Q: The target is a glyoxalase-like domain-containing protein from Actinomycetes.

Target sequence: MIINLSSVVIDAAEPEPEGAFWHRLLGGSITRTPSHHFVQAPGLPVLVIQSAPGQIAPNWPDGTSQQMHLDFTVDDLAAADRTALEAGATRLRPTDDVHPEEDGSRIYASPAGHPFCLRSA

Starting minibinder: GFNIEIDLNYSPKFIAENPEEAEESLFKLFKEVVRTLKEEGLEKYIKELEKKYKEAFEELYRIYEEERKQ

Predicted starting complex, target first:
Amino acid sequence: MIINLSSVVIDAAEPEPEGAFWHRLLGGSITRTPSHHFVQAPGLPVLVIQSAPGQIAPNWPDGTSQQMHLDFTVDDLAAADRTALEAGATRLRPTDDVHPEEDGSRIYASPAGHPFCLRSA
Amino acid sequence: GFNIEIDLNYSPKFIAENPEEAEESLFKLFKEVVRTLKEEGLEKYIKELEKKYKEAFEELYRIYEEERKQ
């Protein structure tokens, strides 16, 4: 038996801001339909941003629990932090600028409020 | 109506150095969209999707050829 990860589905009240964010952050291609925005970056499963008008941003880490989050390894944390912010992310923890010798993990929210991490390799 | 839009954000150097991977990524995306349209009962839009993806593949190949000339 073989199991493959084809896609990760992300709920968003408004698919366009969320899909555009992941497309700007990860690159690759986006296909937009009225109810779904599909992002495919090389080496990753398809991210499927699904229209969910009732979606409410989790208040994580300092409130409501998240259900899941994506965790990305990056080769340059300072550059990735800058790219994430320019793409539309919000820093959650820590909120200060990346230090030159920083080796670790940082937590962000996507435009729909989904937490995700960037970590140094 | 039902609108389908495709945008590419590959760097030209990535495409020039990894044309098969770029093509496979775009095809993987196409397959996932087809699957979703079928699940949603929207099979009648698959021909329009194919047309849009043909244009997207042509754009990918155009970028590859242009970067290769440099």

A: All structures and binding effects here come from computed models of the complex, not from measurements.

Q: What does Y10V, in a binder loop, do?

A: Computed binding stays about level, so the starting design remains the reference. The tyrosine lies against target G28 and P42 and hydrogen-bonds to S29, while valine keeps only the G28 contact. The ring's extra reach appears to be dispensable.

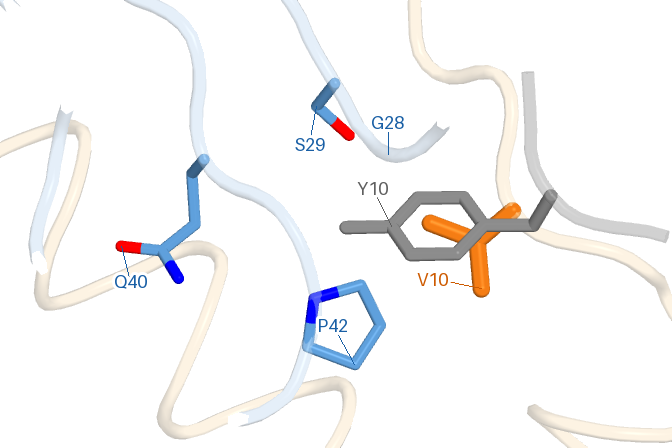
Y10V is shown near target G28, S29, Q40 and P42, with the old side chain gray, the new one orange and target residues blue. These views use one predicted model apiece and draw its polar contacts as dashes; the text goes by what most predictions agree on, which may be fewer bonds.

Q: What about I6V, in the binder's strand?

A: It makes no real difference to predicted binding, and isoleucine stays. Both side chains are branched and hydrophobic, and both rest on target T31, which may be why trimming a methyl group matters little.

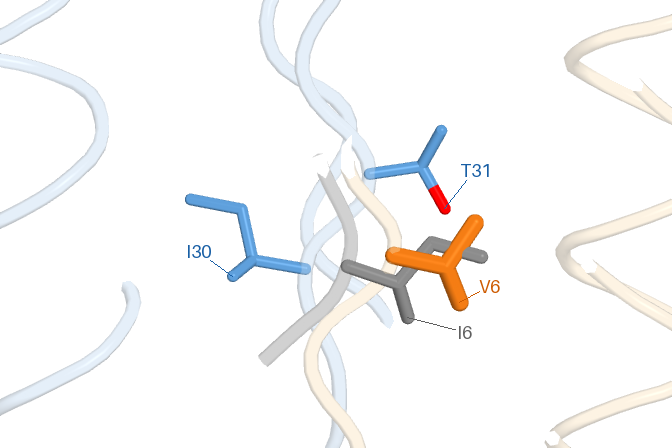
I6V appears beside target I30 and T31.

Q: How does L49K fare, in the third helix?

A: It is predicted to weaken binding and is dropped. The leucine only grazes target T31, and the lysine candidate cannot be placed reliably on the target, so contacts offer no explanation. A charge here might disturb the binder's own hydrophobic packing.

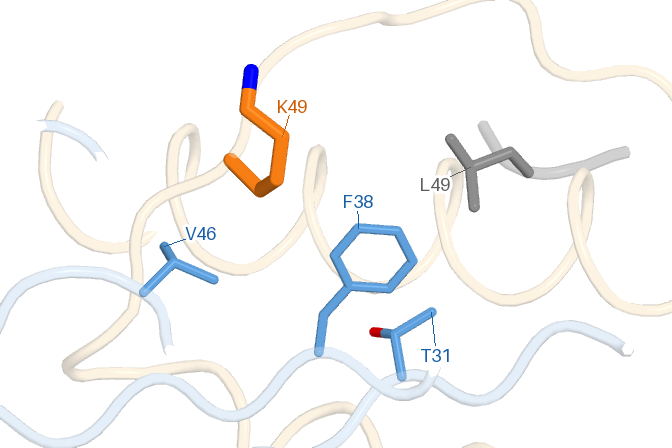
L49K is overlaid on the reference pose, with target T31, F38 and V46.

Q: And D7E, in the strand?

A: Computed binding goes up, making this candidate the new reference. Like aspartate, glutamate touches target H23 and pairs its backbone with that of I30. It also leans on I30 and forms a salt bridge with target R32. The extra methylene probably brings the same negative charge within reach of the arginine.

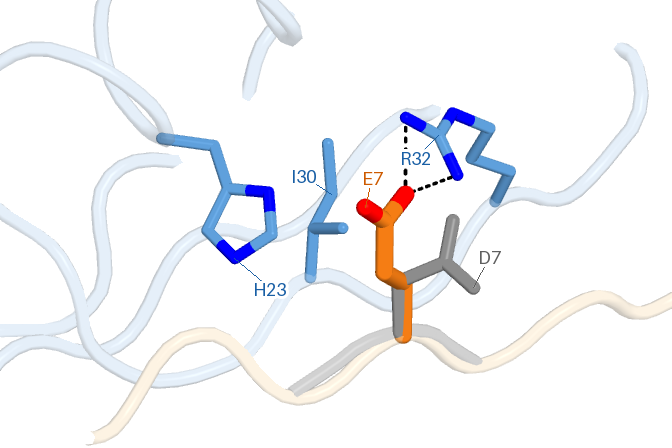
D7E is drawn with target H23, I30 and R32.

Q: What happens with E32Y, in the second helix?

A: This candidate is predicted to bind more tightly, and the reference becomes D7E+E32Y. Glutamate hydrogen-bonds to target S7 and lies against F38 and V46. Tyrosine preserves those interactions while adding close contact with S7 and V48. An aromatic ring with a polar tip plausibly suits this largely hydrophobic patch better than a carboxylate. Elsewhere, binder N9 gains a hydrogen bond to the target H23 backbone, while binder T36 and E40 lose touch with target H36.

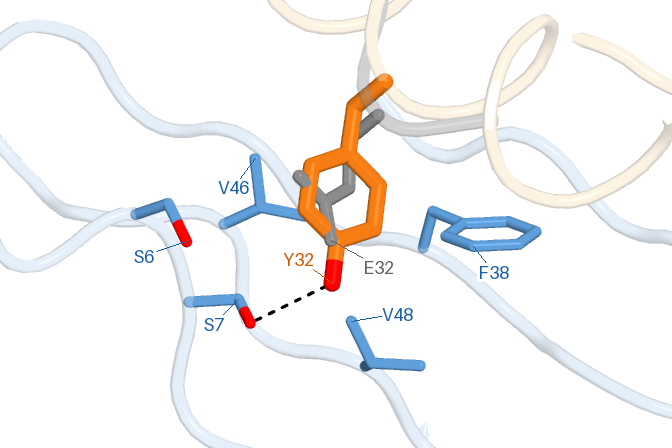
E32Y faces target S6, S7, F38, V46 and V48.

Q: What does Y32T do at that position?

A: It brings a large predicted loss, so tyrosine stays. Threonine still meets target F38 and V46 but reaches neither S7 nor V48. The short, branched side chain probably covers too little of the patch, and it is also less suited to a helix. New contacts from neighbouring binder residues do not compensate.

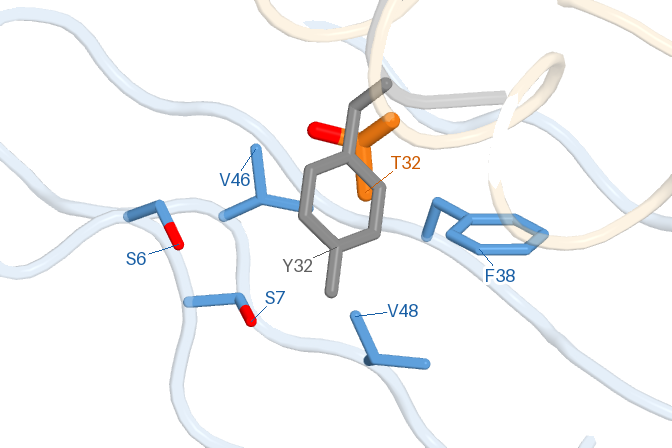
Y32T is shown with target S6, S7, F38, V46 and V48.

Q: How about L8M, in the strand?

A: Computed binding falls sharply, and the mutation is discarded. Either residue only skims target H23, G28 and S29. However, binder I6 loses contact with target T31, and binder N9 loses its hydrogen bond to the target H23 backbone. That suggests leucine helps position the strand for its neighbours.

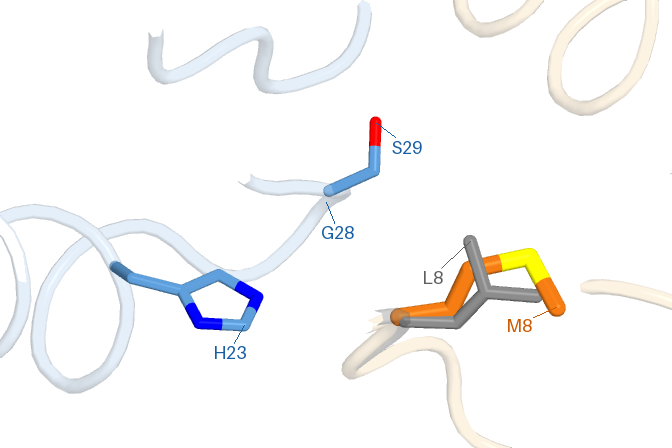
L8M lies near target H23, G28 and S29.

Q: What comes of K28R, in the second helix?

A: Predicted binding is essentially unchanged, and lysine is retained. It rests against target Q40 and hydrogen-bonds to the L44 backbone, whereas arginine merely brushes Q40. Those lysine contacts seem to contribute little.

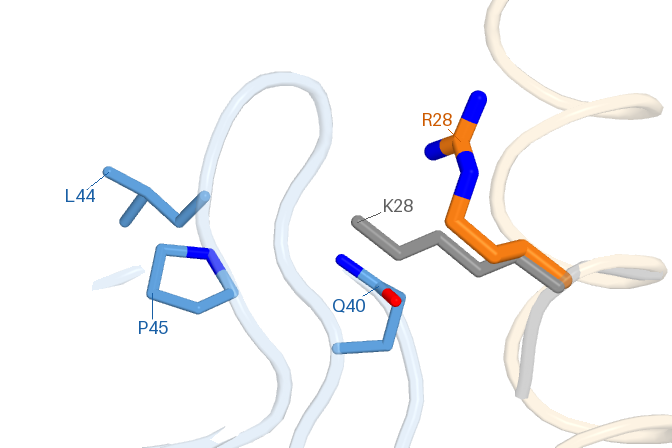
K28R appears with target Q40, L44 and P45.

Q: And V34A, in the same helix?

A: The candidate is about as good a predicted binder as the reference, which stands. Neither side chain consistently touches the target, so shrinking this residue removes nothing obvious from the interface.

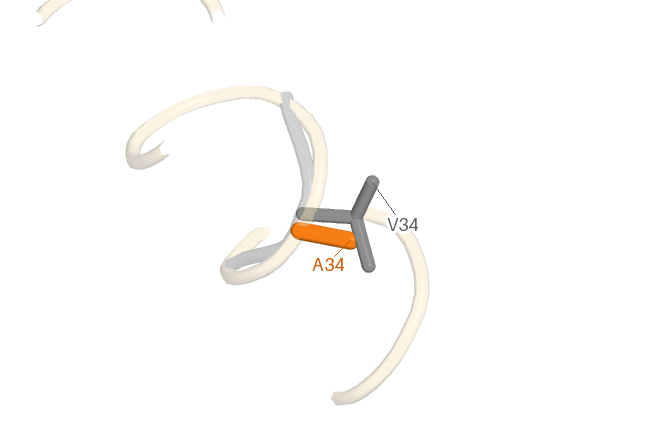
V34A is shown with no target residue close enough to draw.

Q: What is the effect of L29N, also in that helix?

A: It is predicted to strengthen binding and joins D7E+E32Y in the reference. Leucine sits against target F38, Q40 and V46. Asparagine gives up V46, keeps the others, and hydrogen-bonds to the backbones of target S29 and F38 and to the S29 side chain. With these polar groups close by, the spot may accommodate an amide more comfortably than a bulky hydrocarbon.

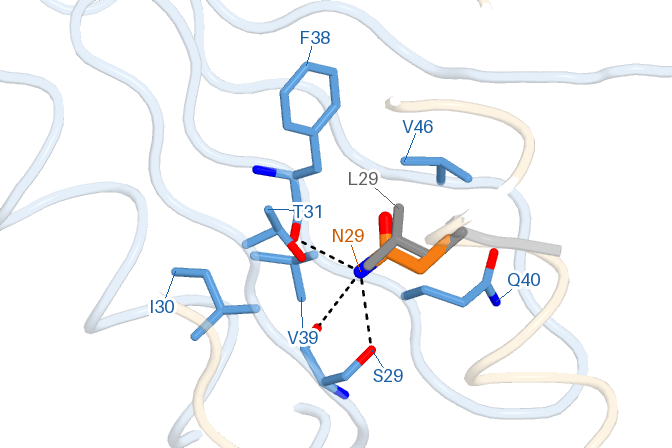
L29N is drawn among target S29, I30, T31, F38, Q40 and V46.

Q: How does L26Y turn out, a helical turn earlier?

A: It is a far poorer predicted binder and is set aside. Both residues make only glancing contact with target S29. Yet binder K28 loses its hydrogen bond to the target L44 backbone, as does binder N29 to the target S29 backbone. The larger ring may shift how the helix sits.

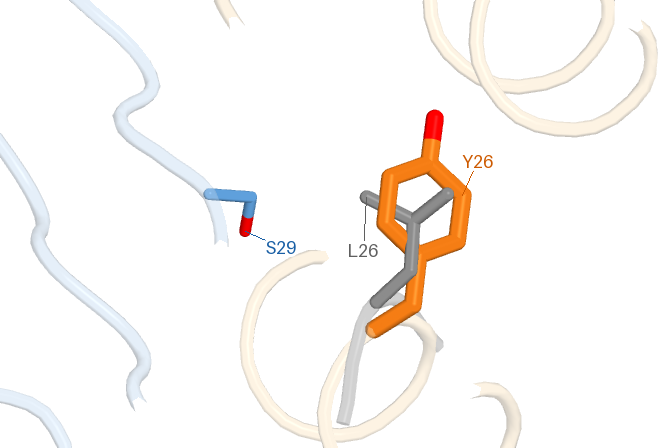
L26Y sits beside target S29.

Q: What about L26Q?

A: Computed binding drops steeply here too, so leucine remains. Glutamine gains a hydrogen bond to target S29, but binder Y10 loses contact with that serine and binder N29 no longer bonds to its backbone. A new polar contact apparently cannot replace leucine, whose role may be packing within the binder.

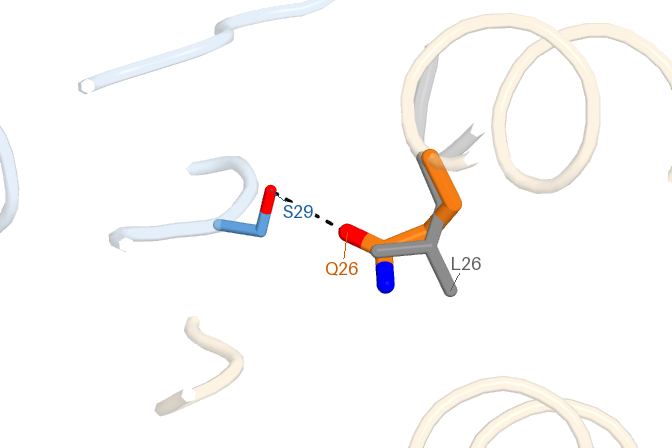
L26Q is pictured with target S29.

Q: What does the charge reversal E21R do, in the second helix?

A: Predicted binding holds steady, and the reference is unchanged. Glutamate touches target P42, while arginine finds no lasting partner on the target. Neither that contact nor the sign of the charge looks important.

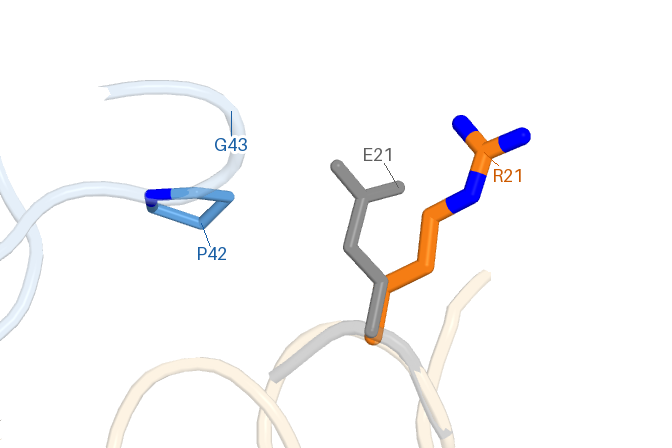
E21R is shown near target P42 and G43.

Q: How does N29A compare with the reference?

A: It is predicted to bind about equally well, and asparagine is kept. Alanine retains only the contact with target Q40, losing the hydrogen bonds to S29 and F38. Those bonds are therefore unlikely to be the whole reason for the predicted gain from L29N. Removing an ill-fitting leucine would account for both results.

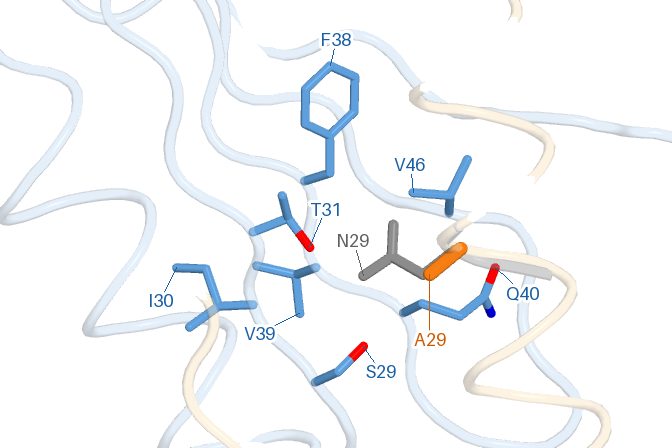
N29A appears among target S29, I30, T31, F38, Q40 and V46.

Q: And Y32Q?

A: There is no clear predicted gain or loss, so tyrosine remains. Glutamine loses the contacts that tyrosine makes with target S6 and S7 in this reference, but still spans F38, V46 and V48. Binder T36 and E40 also regain target H36. Neither the ring nor its hydrogen bond seems essential.

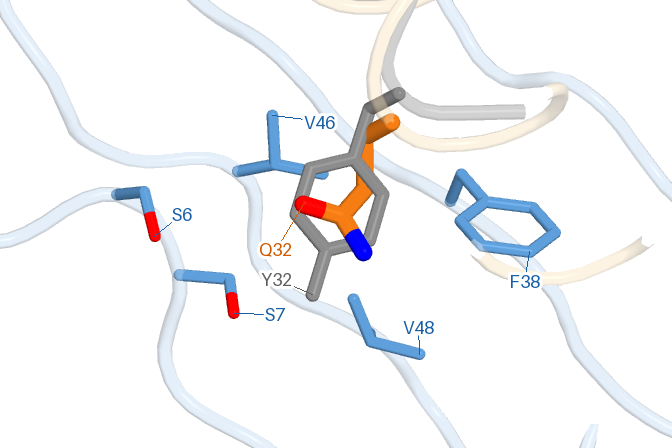
Y32Q is drawn against target S6, S7, F38, V46 and V48.

Q: What happens with V33W, next along the helix?

A: It is predicted to weaken binding greatly and is not kept. Valine nestles against target T31 and F38, while the tryptophan candidate has no dependable modelled placement. Its contacts are thus uncertain, but the indole is probably too large for the space.

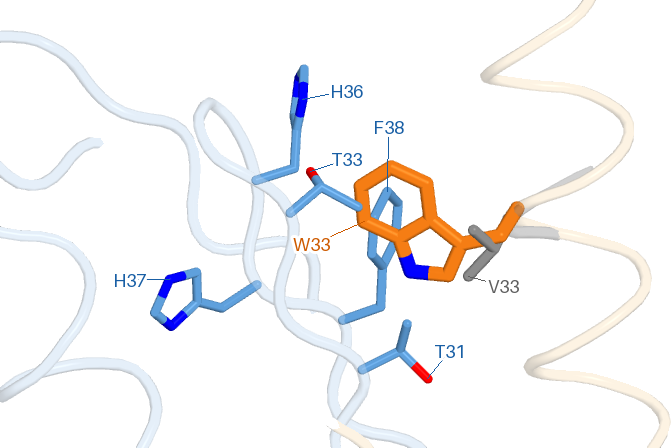
V33W is overlaid on the reference pose, with target T31, T33, H36, H37 and F38.

Q: How does L26F fare?

A: The candidate is predicted to bind much more weakly, and leucine stays. Phenylalanine, like leucine, hardly meets target S29, and binder N29 again loses its bond to that residue's backbone. Since N29A does without the bond, its loss is more likely a sign of altered packing than the cause. Taken with tyrosine and glutamine, this suggests binder position 26 needs both leucine's shape and its hydrophobicity.

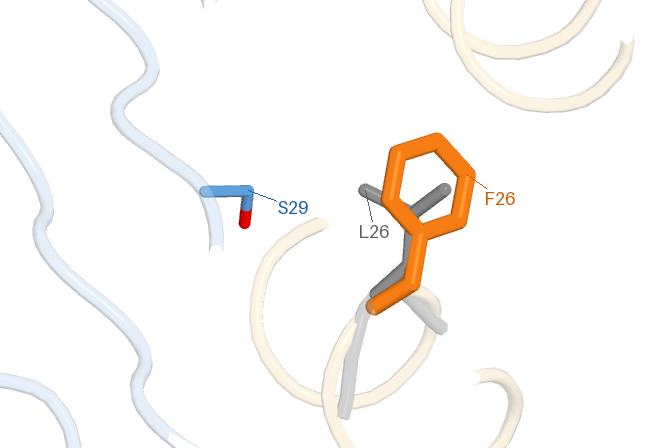
L26F lies next to target S29.

Q: What about Y32K?

A: Computed binding is much the same, leaving the reference in place. Lysine hydrogen-bonds to target S7, as tyrosine does, and stretches across F38, V46 and V48. Tyrosine, glutamine and lysine all reach target V48, whereas glutamate and threonine do not. Length without a negative charge may be what this patch prefers.

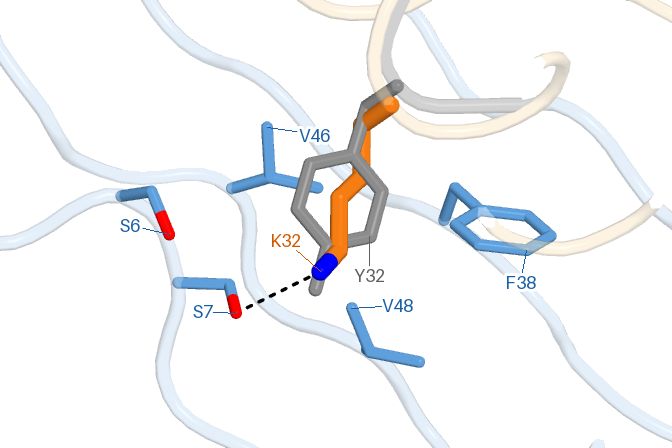
Y32K is shown alongside target S6, S7, F38, V46 and V48.

Q: And I6H, in the strand?

A: The predicted loss is large, so isoleucine is retained. Histidine gives up the contact with target T31 and makes no stable replacement. Binder Y10 also leaves target S29, and binder N29 loses its bond to that serine's backbone. Given that valine is tolerated, a branched hydrophobic residue probably helps seat the strand.

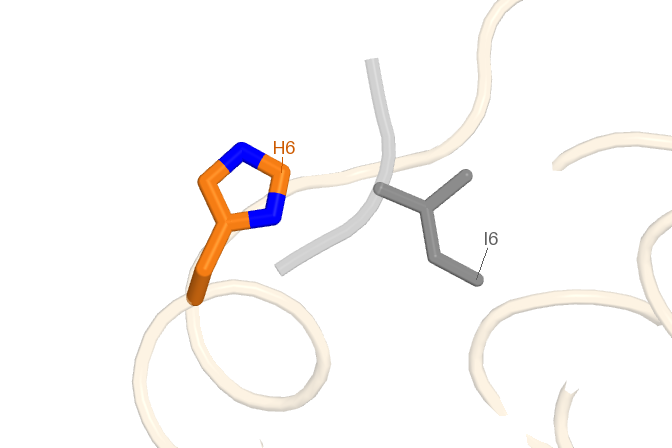
I6H is shown with the old binder overlaid on the new pose and no target residue near enough to draw.

Q: Which design is best overall?

A: D7E+L29N+E32Y is a far better predicted binder than the start, and its interface is modelled with confidence.

Final sequence: GFNIEIELNYSPKFIAENPEEAEESLFKNFKYVVRTLKEEGLEKYIKELEKKYKEAFEELYRIYEEERKQ

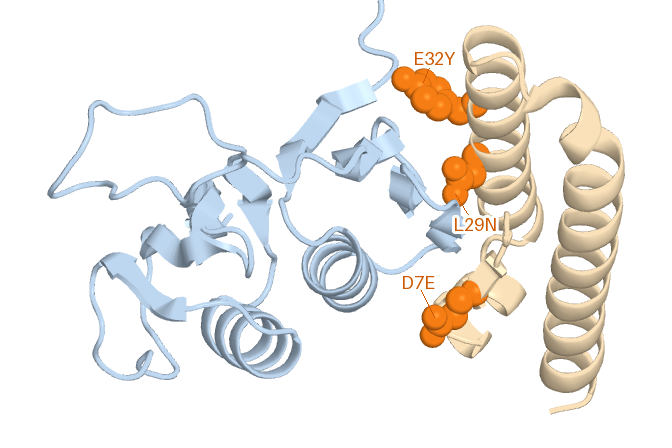
The whole final complex has the target in pale blue, the binder in pale orange and the mutated side chains as orange spheres.

Q: What does this target want from a binder?

A: The predictions favor backbone pairing of binder E5, E7 and N9 with target R32, I30 and G28, respectively. Along that stretch, they prefer a branched hydrophobic residue at binder position 6 and an acid at position 7 long enough to reach target R32.

On the binder's second helix, they favor asparagine or alanine over leucine at position 29, and a compact valine at 33 against target T31 and F38. Binder position 32 does best with a long, non-acidic side chain covering target F38, V46 and V48.

They also favor keeping binder L8, L26 and L49, although these have little direct contact with the target. The binder substitutions they disfavor are histidine at 6, methionine at 8, tyrosine, phenylalanine or glutamine at 26, threonine at 32, tryptophan at 33 and lysine at 49.